# Antibody variants against holo-[acyl-carrier-protein] synthase

Our target was bacterial holo-[acyl-carrier-protein] synthase: MIFGIGTDIVRVGRMQEDLDRFGDRFSERILTSGELLDFRKNANKANFLARRFAAKEATVKAMGTGFRDGIQLHDIEVTHDAQGKPILAFHGRAQEFLQAKNIAVAHISLADEKDHAVAFVTLETN

We started from this antibody Fv, with each chain numbered sequentially: VH: QVQLVQSGAEVKKPGASVKVSCKAFGYTFTSYDIHWVRQAPGQGLEWVGWIDPKEGETNYAQKFQGRVTMTRDTSISTAYMELSRLRSDDTAVYYCARSTKKYTEFNIWGQGTMVTVSS VL: DIQMTQSPSSVSASVGDRVTIACRASESVLDNLNWYQQRPGKAPQLLIYAISYLQSGVPSRFSGSGSGTDFTLTINSLQPEDFATYYCQQSVFMTVTFGGGTKLEIK

Predicted starting complex, target first:
């Protein structure tokens, strides 16, 4: 059963401007330590950040909470399976929320163009 | 005790410059950003800019670009804001505030410095 | 730059009432949304950071919620000391923007 869905769209140019000026200070604001490892390897840094920004917003929209009740930006992490498919990982209070609501499955799809990134998230109960 | 103490009130004429100081006590000065926020009489809060005291990096609101300079002296844990080419609509209370880098929440505020610009 | 719109600009309420103040961002701000209380003649004070975390010493009658572009400060069971002006603030793109403020007055 679908618990919720969320989507978000992000301008890549906003990421590029702050990345150019503030570098690690900006990227560390958005990314978990695990995501930073992937970020450092990625050639398209601004697009990477835009996708992660969109992913985190779409996820909390799908939860119906936003970043409240102790749910933090870094509680939501994008990882990948062996084939490179994006997978959501949950930590801290976000993980507790999923358990309390019996949310067993999270799906994410990420896309971007030159100027925008989009994320789409669905959460499912058993 | 953690606090920010600002320099005293200033009265200036149009065209002059003002430099406001903000001295930090009770914490590691270089571990937090210092922001400057102003409030004209009867008006809301307006962000002027920030300085990272560790390396002196700054970011200014577009409205103040070219007229504001933020500096610091880490040896005396003091931040400064200088605003040039003053006009009457620069009359305001100027606050310094400390923020964390993660959420940029202003958890400690100075007492404010009234700057009056009049002919 | 991200614009922050607060509503209402003012509200009259009685002690014991529940009040809700809205803040809307022109673009997504993630969890970089903070709330301040300012009493007349005083410097602002932090109430809530990162949408919903109460600053140390802030009573539990204050709460924050929201995501993306739409945020809410709620005050349950108003007390006499709560009559002040409230501001939201964001900083997700290394610049800072405040909302226009909401003045809460005694009815």
């Amino acid at each position: 059963m679908i618990f919720g869905i969320g989507t978000d769209i992000v301008r890549v140019g906003r990421m590029q401007e702050d990345l150019d000026r503030f570098g690690d200070r900006f990227s560390e604001r958005i990314l978990t330590s695990g995501e930073l490892l992937d970020f450092r390897k990625n050639a398209n840094k601004a697009n990477f950040l835009a996708r992660r920004f969109a992913a985190k917003e779409a996820t909390v929209k799908a939860m119906g909470t936003g970043f409240r009740d102790g749910i933090q930006l870094h509680d939501i992490e994008v990882t990948h399976d062996a084939q490179g498919k994006p997978i959501l990982a949950f930590h801290g209070r976000a993980q507790e929320f999923l358990q309390a609501k019996n949310i067993a499955v999270a799906h994410i799809s990420l896309a971007d163009e030159k100027d925008h990134a989009v994320a789409f998230v669905t959460l499912e109960t058993n | 005790q953690v606090q920010l103490v600002q320099s005293g009130a200033e009265v200036k004429k149009p065209g002059a410059s003002v430099k406001v100081s903000c001295k930090a006590f009770g914490y590691t000065f270089t571990s937090y950003d210092i922001h400057w926020v102003r409030q004209a009489p009867g008006q809301g809060l307006e962000w002027v800019g920030w300085i990272d005291p560790k390396e002196g990096e700054t970011n200014y609101a577009q409205k103040f670009q070219g007229r504001v300079t933020m500096t610091r002296d880490t040896s005396i844990s003091t931040a400064y804001m200088e605003l040039s080419r003053l006009r009457s609509d620069d009359t305001a209370v100027y606050y310094c505030a400390r923020s964390t880098k993660k959420y940029t929440e202003f958890n400690i505020w100075g007492q404010g410095t009234m700057v009056t610009v009049s002919s | 730059d991200i614009q922050m719109t607060q509503s209402p600009s003012s509200v009259s309420a009685s002690v014991g009432d529940r009040v809700t103040i809205a803040c809307r961002a022109s673009e997504s701000v993630l969890d970089n949304l903070n709330w301040y209380q300012q009493r007349p003649g005083k410097a602002p004070q932090l109430l809530i950071y990162a949408i919903s975390y109460l600053q140390s010493g802030v009573p539990s009658r204050f709460s924050g919620s929201g995501s993306g572009t739409d945020f809410t400060l709620t005050i349950n069971s108003l007390q006499p000391e709560d009559f002040a002006t409230y501001y939201c603030q964001q900083s997700v793109f290394m610049t800072v923007t405040f909302g226009g403020g909401t003045k809460l007055e005694i009815k």

Every structure and every change in binding here was predicted by computer, and none was measured.

## Light Leu30 to Tyr and light Asp31 to Ser

Let's begin in CDR-L1. Light Leu30, which lay against target Phe53, Glu57 and Leu73, became Tyr. Light Asp31, which touched target Phe67 and hydrogen-bonded to the Leu73 backbone, became Ser. Computed binding fell sharply from the starting design, our first incumbent. The variant had no reliable pose, and we could not separate the two mutations.

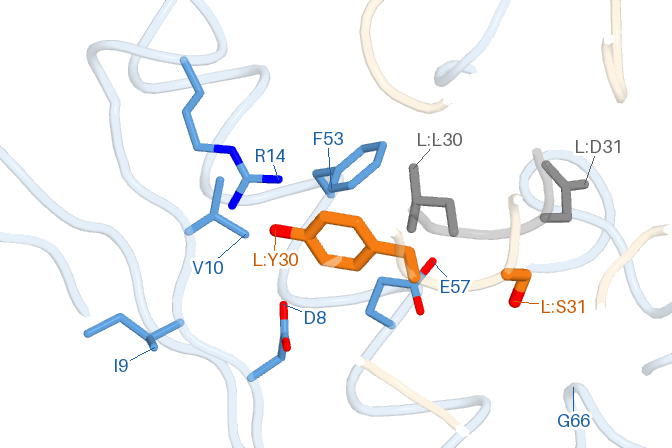
Light Leu30 to Tyr and Asp31 to Ser near target Phe53 and Glu57, with old side chains gray, new ones orange and target residues blue. Each close-up shows one of several predicted models, with close polar atoms joined by dashes; a bond that most other predictions lack is treated as absent in the text.

## Light Leu30 to Ile

What about light Leu30 to Ile alone, against those same three target residues? This was predicted to destabilize the complex greatly, and the antibody could not be placed with confidence. Since both side chains are hydrophobic and equal in size, shape probably mattered.

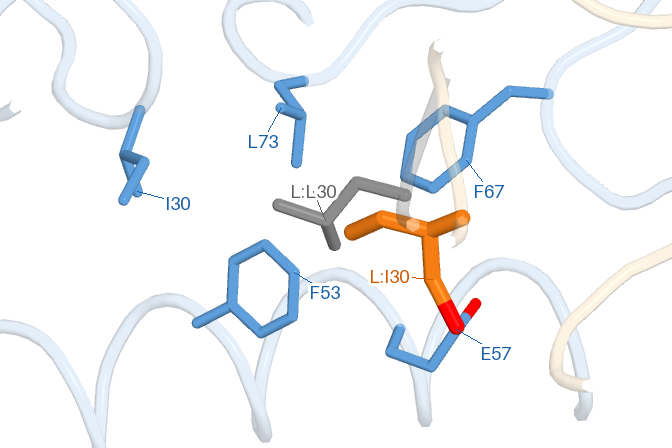
Light Leu30 to Ile among target Ile30, Phe53, Glu57, Phe67 and Leu73.

## Heavy Lys102 to Trp

In CDR-H3, heavy Lys102 only grazed target Arg29, Gln72 and His74. With Trp in its place, computed binding went far down. No trustworthy pose emerged, though the bulky ring may have lacked room.

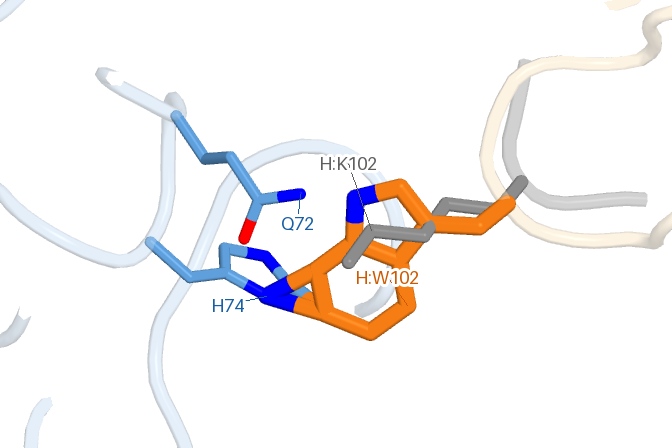
Heavy Lys102 to Trp beside target Gln72 and His74.

## Heavy Lys101 to Asp and light Ser91 to Glu

Next came heavy Lys101 to Asp with light Ser91 to Glu. Both old residues hydrogen-bonded through their backbones to target Arg29, and the lysine sat near the like charge of target Arg25. The pair was predicted to destabilize the complex severely. Its geometry was uncertain, but offering acids to these arginines was apparently not enough.

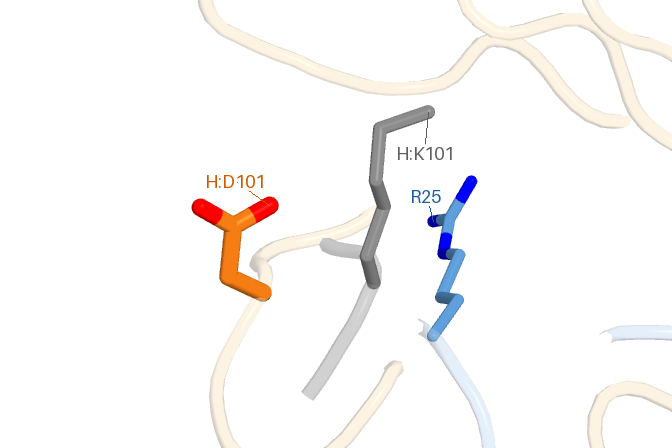
Heavy Lys101 to Asp beside target Arg25.

## Heavy Asn107 to Thr and light Leu30 to Met

Heavy Asn107, which had no consistent target contact, became Thr, while light Leu30, on target Phe53, Glu57 and Leu73, became Met. Computed binding went down, leaving no dependable structure. Losing the leucine's fit was a plausible cause, although neither mutation was tested alone.

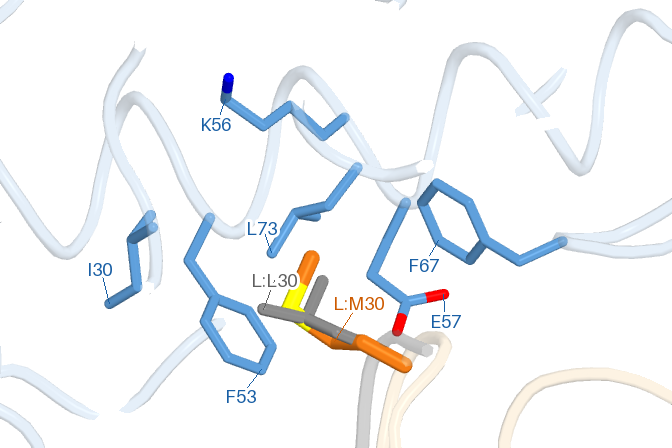
Light Leu30 to Met near target Phe53, Lys56, Glu57 and Leu73.

## Light Tyr53 to Thr

In CDR-L2, light Tyr53 rested on target Gly70 and Gln72 and hydrogen-bonded to both. Changing it to Thr was predicted to stabilize the complex, and this variant became the incumbent.

The threonine kept a hydrogen bond to target Gln72. Light Ser52 switched its bond from the backbone of target Asp69 to that of Gly70, and heavy Tyr103 gained packing against target Gln72 and a bond to His74. Light Ser28 lost its packing against target Glu57. Perhaps the smaller side chain let neighboring loops settle more comfortably.

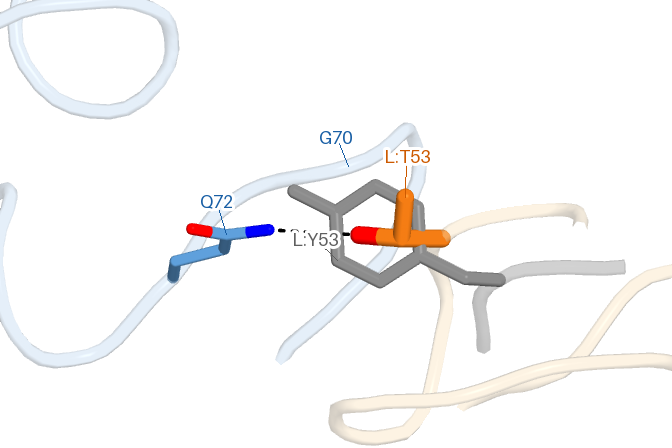
Light Tyr53 to Thr beside target Gly70 and Gln72.

## Light Ser28 to Asp and light Ser52 to Gly

Now consider two serines. Light Ser28, touching target Phe53 and hydrogen-bonded to Glu57, became Asp. Light Ser52, touching target Arg68 and bonded to Gly70, became Gly. Computed binding dropped far below the new incumbent's, with no clear pose. The aspartate may have repelled target Glu57, and glycine offered no hydroxyl.

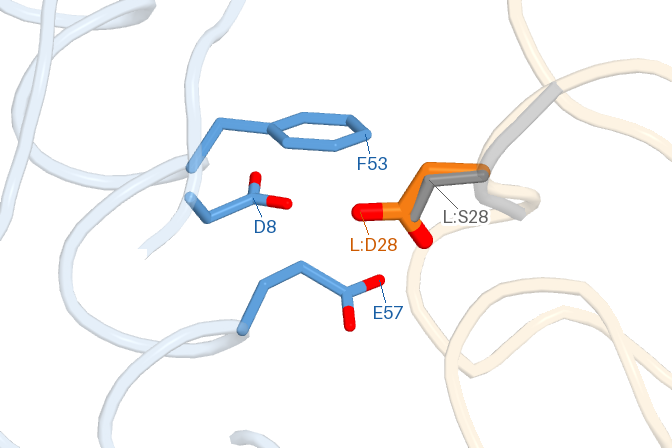
Light Ser28 to Asp, laid onto the earlier design's pose, near target Asp8, Phe53 and Glu57.

## Light Ser91 to Asp and light Met94 to Leu

In CDR-L3, light Ser91, whose backbone bonded to target Arg29, became Asp. Light Met94, which spanned target Asp18, Phe22, Arg25 and Phe26, became Leu. The prediction was a much less stable complex.

The aspartate did add a salt bridge to target Arg29, but the leucine reached only Phe22 and Arg25. Elsewhere, hydrogen bonds to target Gln72 and His74 disappeared while light Ser52 gained others. The new bridge may not have repaid the loss of methionine's reach.

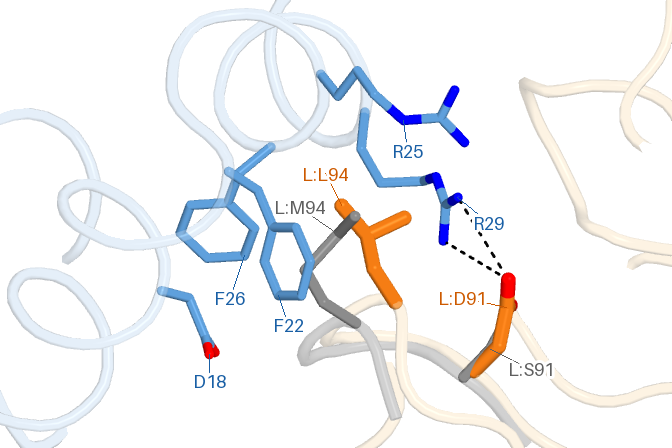
Light Ser91 to Asp and Met94 to Leu with target Asp18, Phe22, Arg25, Phe26 and Arg29.

## Heavy Lys101 to Tyr and heavy Tyr103 to Thr

This variant combined heavy Lys101 to Tyr, beside target Arg25 and Arg29, with heavy Tyr103 to Thr, where the old ring's residue had hydrogen-bonded to target Gln72 and His74. Computed binding plunged. Without a credible pose, we could only suspect that threonine was too short to keep those bonds.

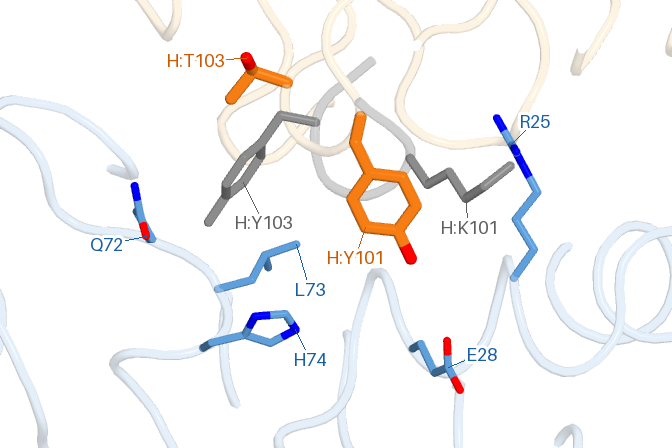
Heavy Lys101 to Tyr and Tyr103 to Thr near target Arg25, Gln72 and His74.

## Light Asn32 to Phe

Back in CDR-L1, light Asn32 leaned against target Arg29. Its mutation to Phe was predicted to stabilize the complex greatly, so it joined light Thr53 in the incumbent.

The ring still lay against target Arg29, and heavy Tyr103 actually lost its hydrogen bonds to target Gln72 and His74, so the contact changes did not explain the gain. Possibly an aromatic face better covered the arginine and the nearby hydrophobic target residues Ile30 and Leu73.

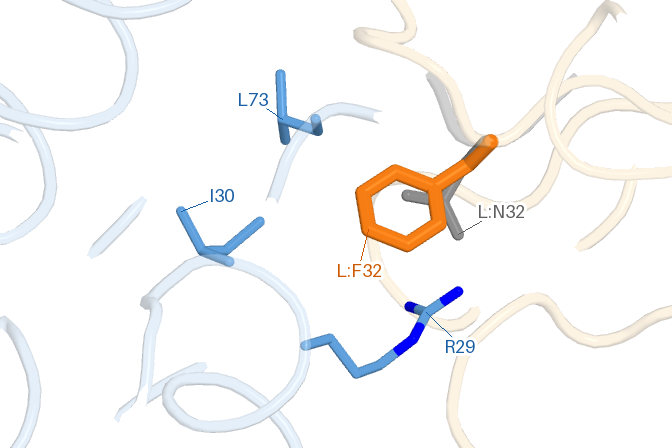
Light Asn32 to Phe with target Arg29, Ile30 and Leu73.

## Heavy Lys101 to Trp and heavy Lys102 to Gln

Both CDR-H3 lysines now hydrogen-bonded through their backbones to target Arg29. With heavy Lys101 to Trp and heavy Lys102 to Gln, computed binding went steeply down. The tryptophan lay on target Arg25, which also gained a salt bridge from heavy Glu57, but the glutamine merely brushed target Arg29. Both backbone bonds were gone, suggesting that the loop had shifted unfavorably.

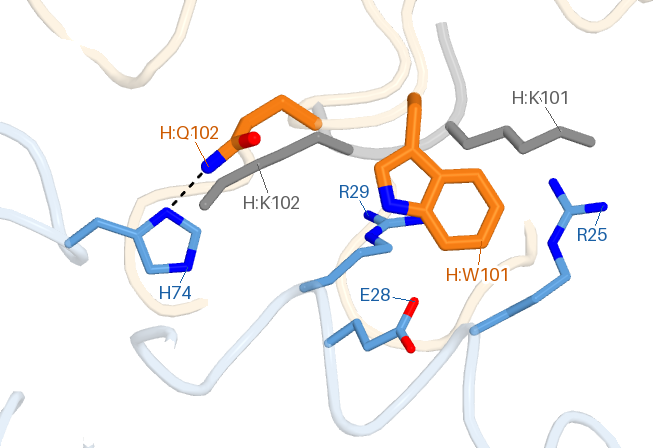
Heavy Lys101 to Trp and Lys102 to Gln near target Arg25, Glu28, Arg29 and His74.

## Heavy Trp50 to Tyr and heavy Lys101 to Gln

Heavy Trp50, which covered target Phe22 and Arg25, became Tyr, and heavy Lys101, still close to that arginine, became Gln. Together they were predicted to destabilize the complex strongly. The glutamine touched target Arg25 and kept the backbone bond to Arg29, while the tyrosine lost target Phe22. That missing aromatic contact may have outweighed any relief of charge repulsion.

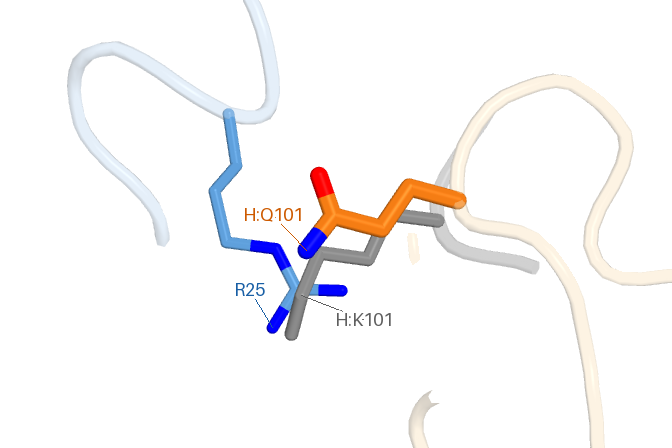
Heavy Lys101 to Gln beside target Arg25.

## Light Leu30 to Ile, revisited

Light Leu30 to Ile then came up on the current incumbent, where the leucine touched target Ile30, Phe53, Glu57 and Leu73. Once more, computed binding fell a long way. This time we could read the pose: isoleucine kept target Phe53 and Leu73 and added Phe67, but lost Ile30 and Glu57, including its own backbone's bond to that glutamate. Branching next to the backbone probably spoiled the fit.

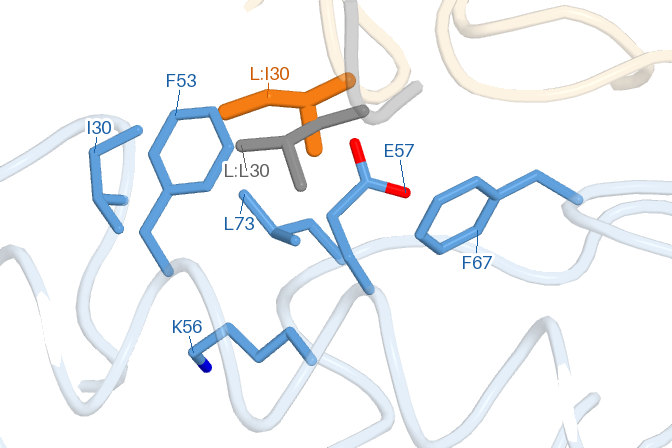
Light Leu30 to Ile among target Ile30, Phe53, Glu57, Phe67 and Leu73.

## Heavy Lys102 to Asp and light Asp31 to Leu

Heavy Lys102, with its backbone bond to target Arg29, became Asp. Light Asp31, which touched target Phe67 and Leu73 and bonded to the latter's backbone, became Leu. A large destabilization was predicted.

The aspartate scarcely reached target Arg29, and the leucine met target Phe67, Gln72 and Leu73 without the hydrogen bond. Light Ser52 and Thr53 also lost their bonds. New contacts with target Arg11, Arg21 and Phe22 seemingly could not replace those polar anchors.

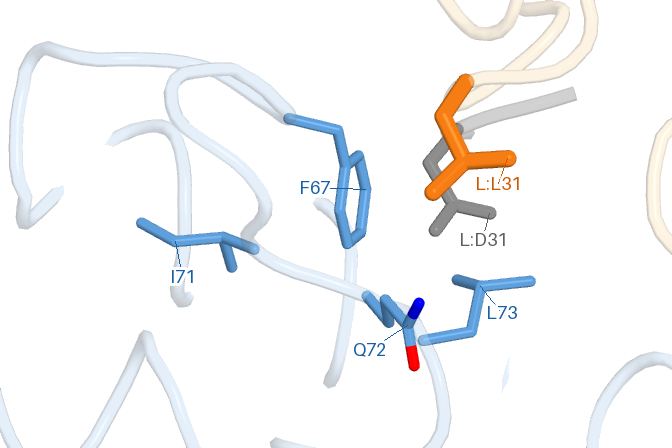
Light Asp31 to Leu with target Phe67, Ile71, Gln72 and Leu73.

## Heavy Glu57 to Leu and heavy Thr104 to Phe

Heavy Glu57, only skimming target Arg21, Phe22 and Arg25, became Leu, and heavy Thr104, hydrogen-bonded to target Arg29, became Phe. Computed binding went up, and both mutations entered the incumbent.

The leucine settled against target Phe22, whereas the new phenylalanine hardly met target Arg25 and Arg29. Heavy Lys101 moved its backbone bond from target Arg29 to Arg25, which heavy Trp50 no longer touched. Hydrophobic cover for target Phe22 was a reasonable explanation, but neither mutation could be credited separately.

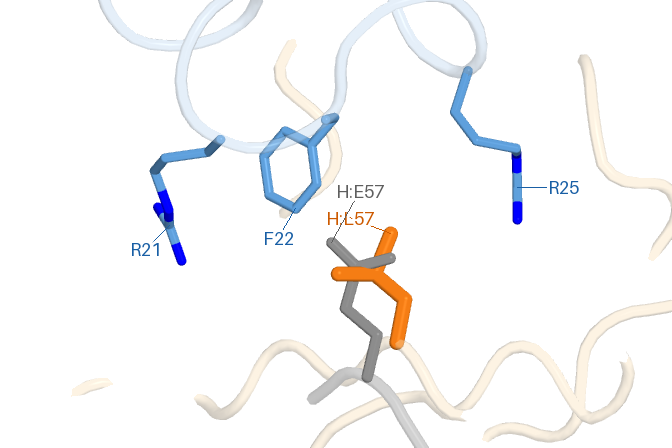
Heavy Glu57 to Leu near target Arg21, Phe22 and Arg25.

## Light Ala50 to Tyr

Light Ala50 sat against target Gln72. Replacing it with Tyr was predicted to destabilize the complex, so the incumbent stayed. The tyrosine still touched target Gln72, but light Phe32 lost contact with target Leu73, perhaps because the added ring crowded it.

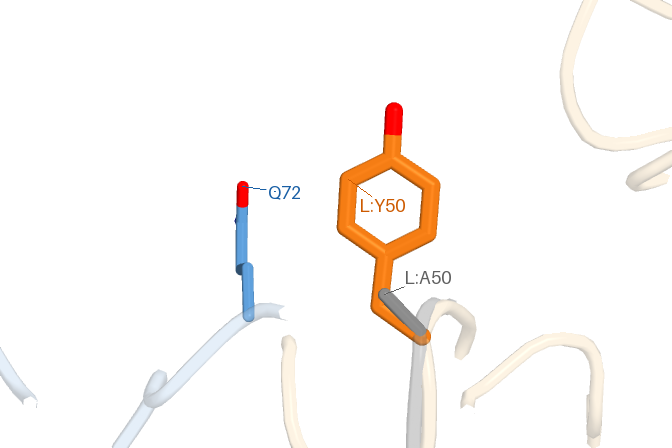
Light Ala50 to Tyr beside target Gln72.

## The overall best and what the target wanted

So where did we end up? The best design carried light Tyr53 to Thr, light Asn32 to Phe, heavy Glu57 to Leu and heavy Thr104 to Phe. Its interface was confidently modelled, and its computed binding was far above the start's.

Its sequence was: VH: QVQLVQSGAEVKKPGASVKVSCKAFGYTFTSYDIHWVRQAPGQGLEWVGWIDPKEGLTNYAQKFQGRVTMTRDTSISTAYMELSRLRSDDTAVYYCARSTKKYFEFNIWGQGTMVTVSS VL: DIQMTQSPSSVSASVGDRVTIACRASESVLDFLNWYQQRPGKAPQLLIYAISTLQSGVPSRFSGSGSGTDFTLTINSLQPEDFATYYCQQSVFMTVTFGGGTKLEIK

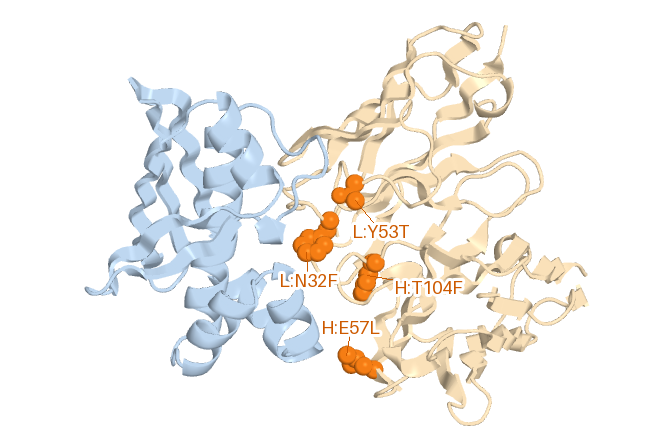
The whole final complex, with the target pale blue, the binder pale orange and side chains that differ from the start as orange spheres.

The predictions favored closely fitted hydrophobic side chains on the light chain: Leu30 against target Phe53, Glu57 and Leu73, and aromatic Phe32 over target Arg29, Ile30 and Leu73. Light Met94 and the untested light Phe93 extended that surface across target Phe26. Along the target loop from Phe67 to Leu73, the preferred design used compact residues, with light Asp31, Ser52 and Thr53 supplying hydrogen bonds and light Ala50 staying small.

On the heavy chain, the favored arrangement placed Trp50 and Leu57 on target Phe22, kept the untested Asp33 and Asp52 paired with target Arg25, and retained Lys101 and Lys102, whose backbones bonded to target Arg25 and Arg29.

The predictions went against reshaping light Leu30 and adding large rings at light 50 or heavy 102. They also disfavored every variant that introduced an acid at light 28 or 91 or heavy 101 or 102, although each carried a second mutation. Even on this arginine-rich surface, they appeared to favor fitted shape and preserved hydrogen bonds over added negative charge.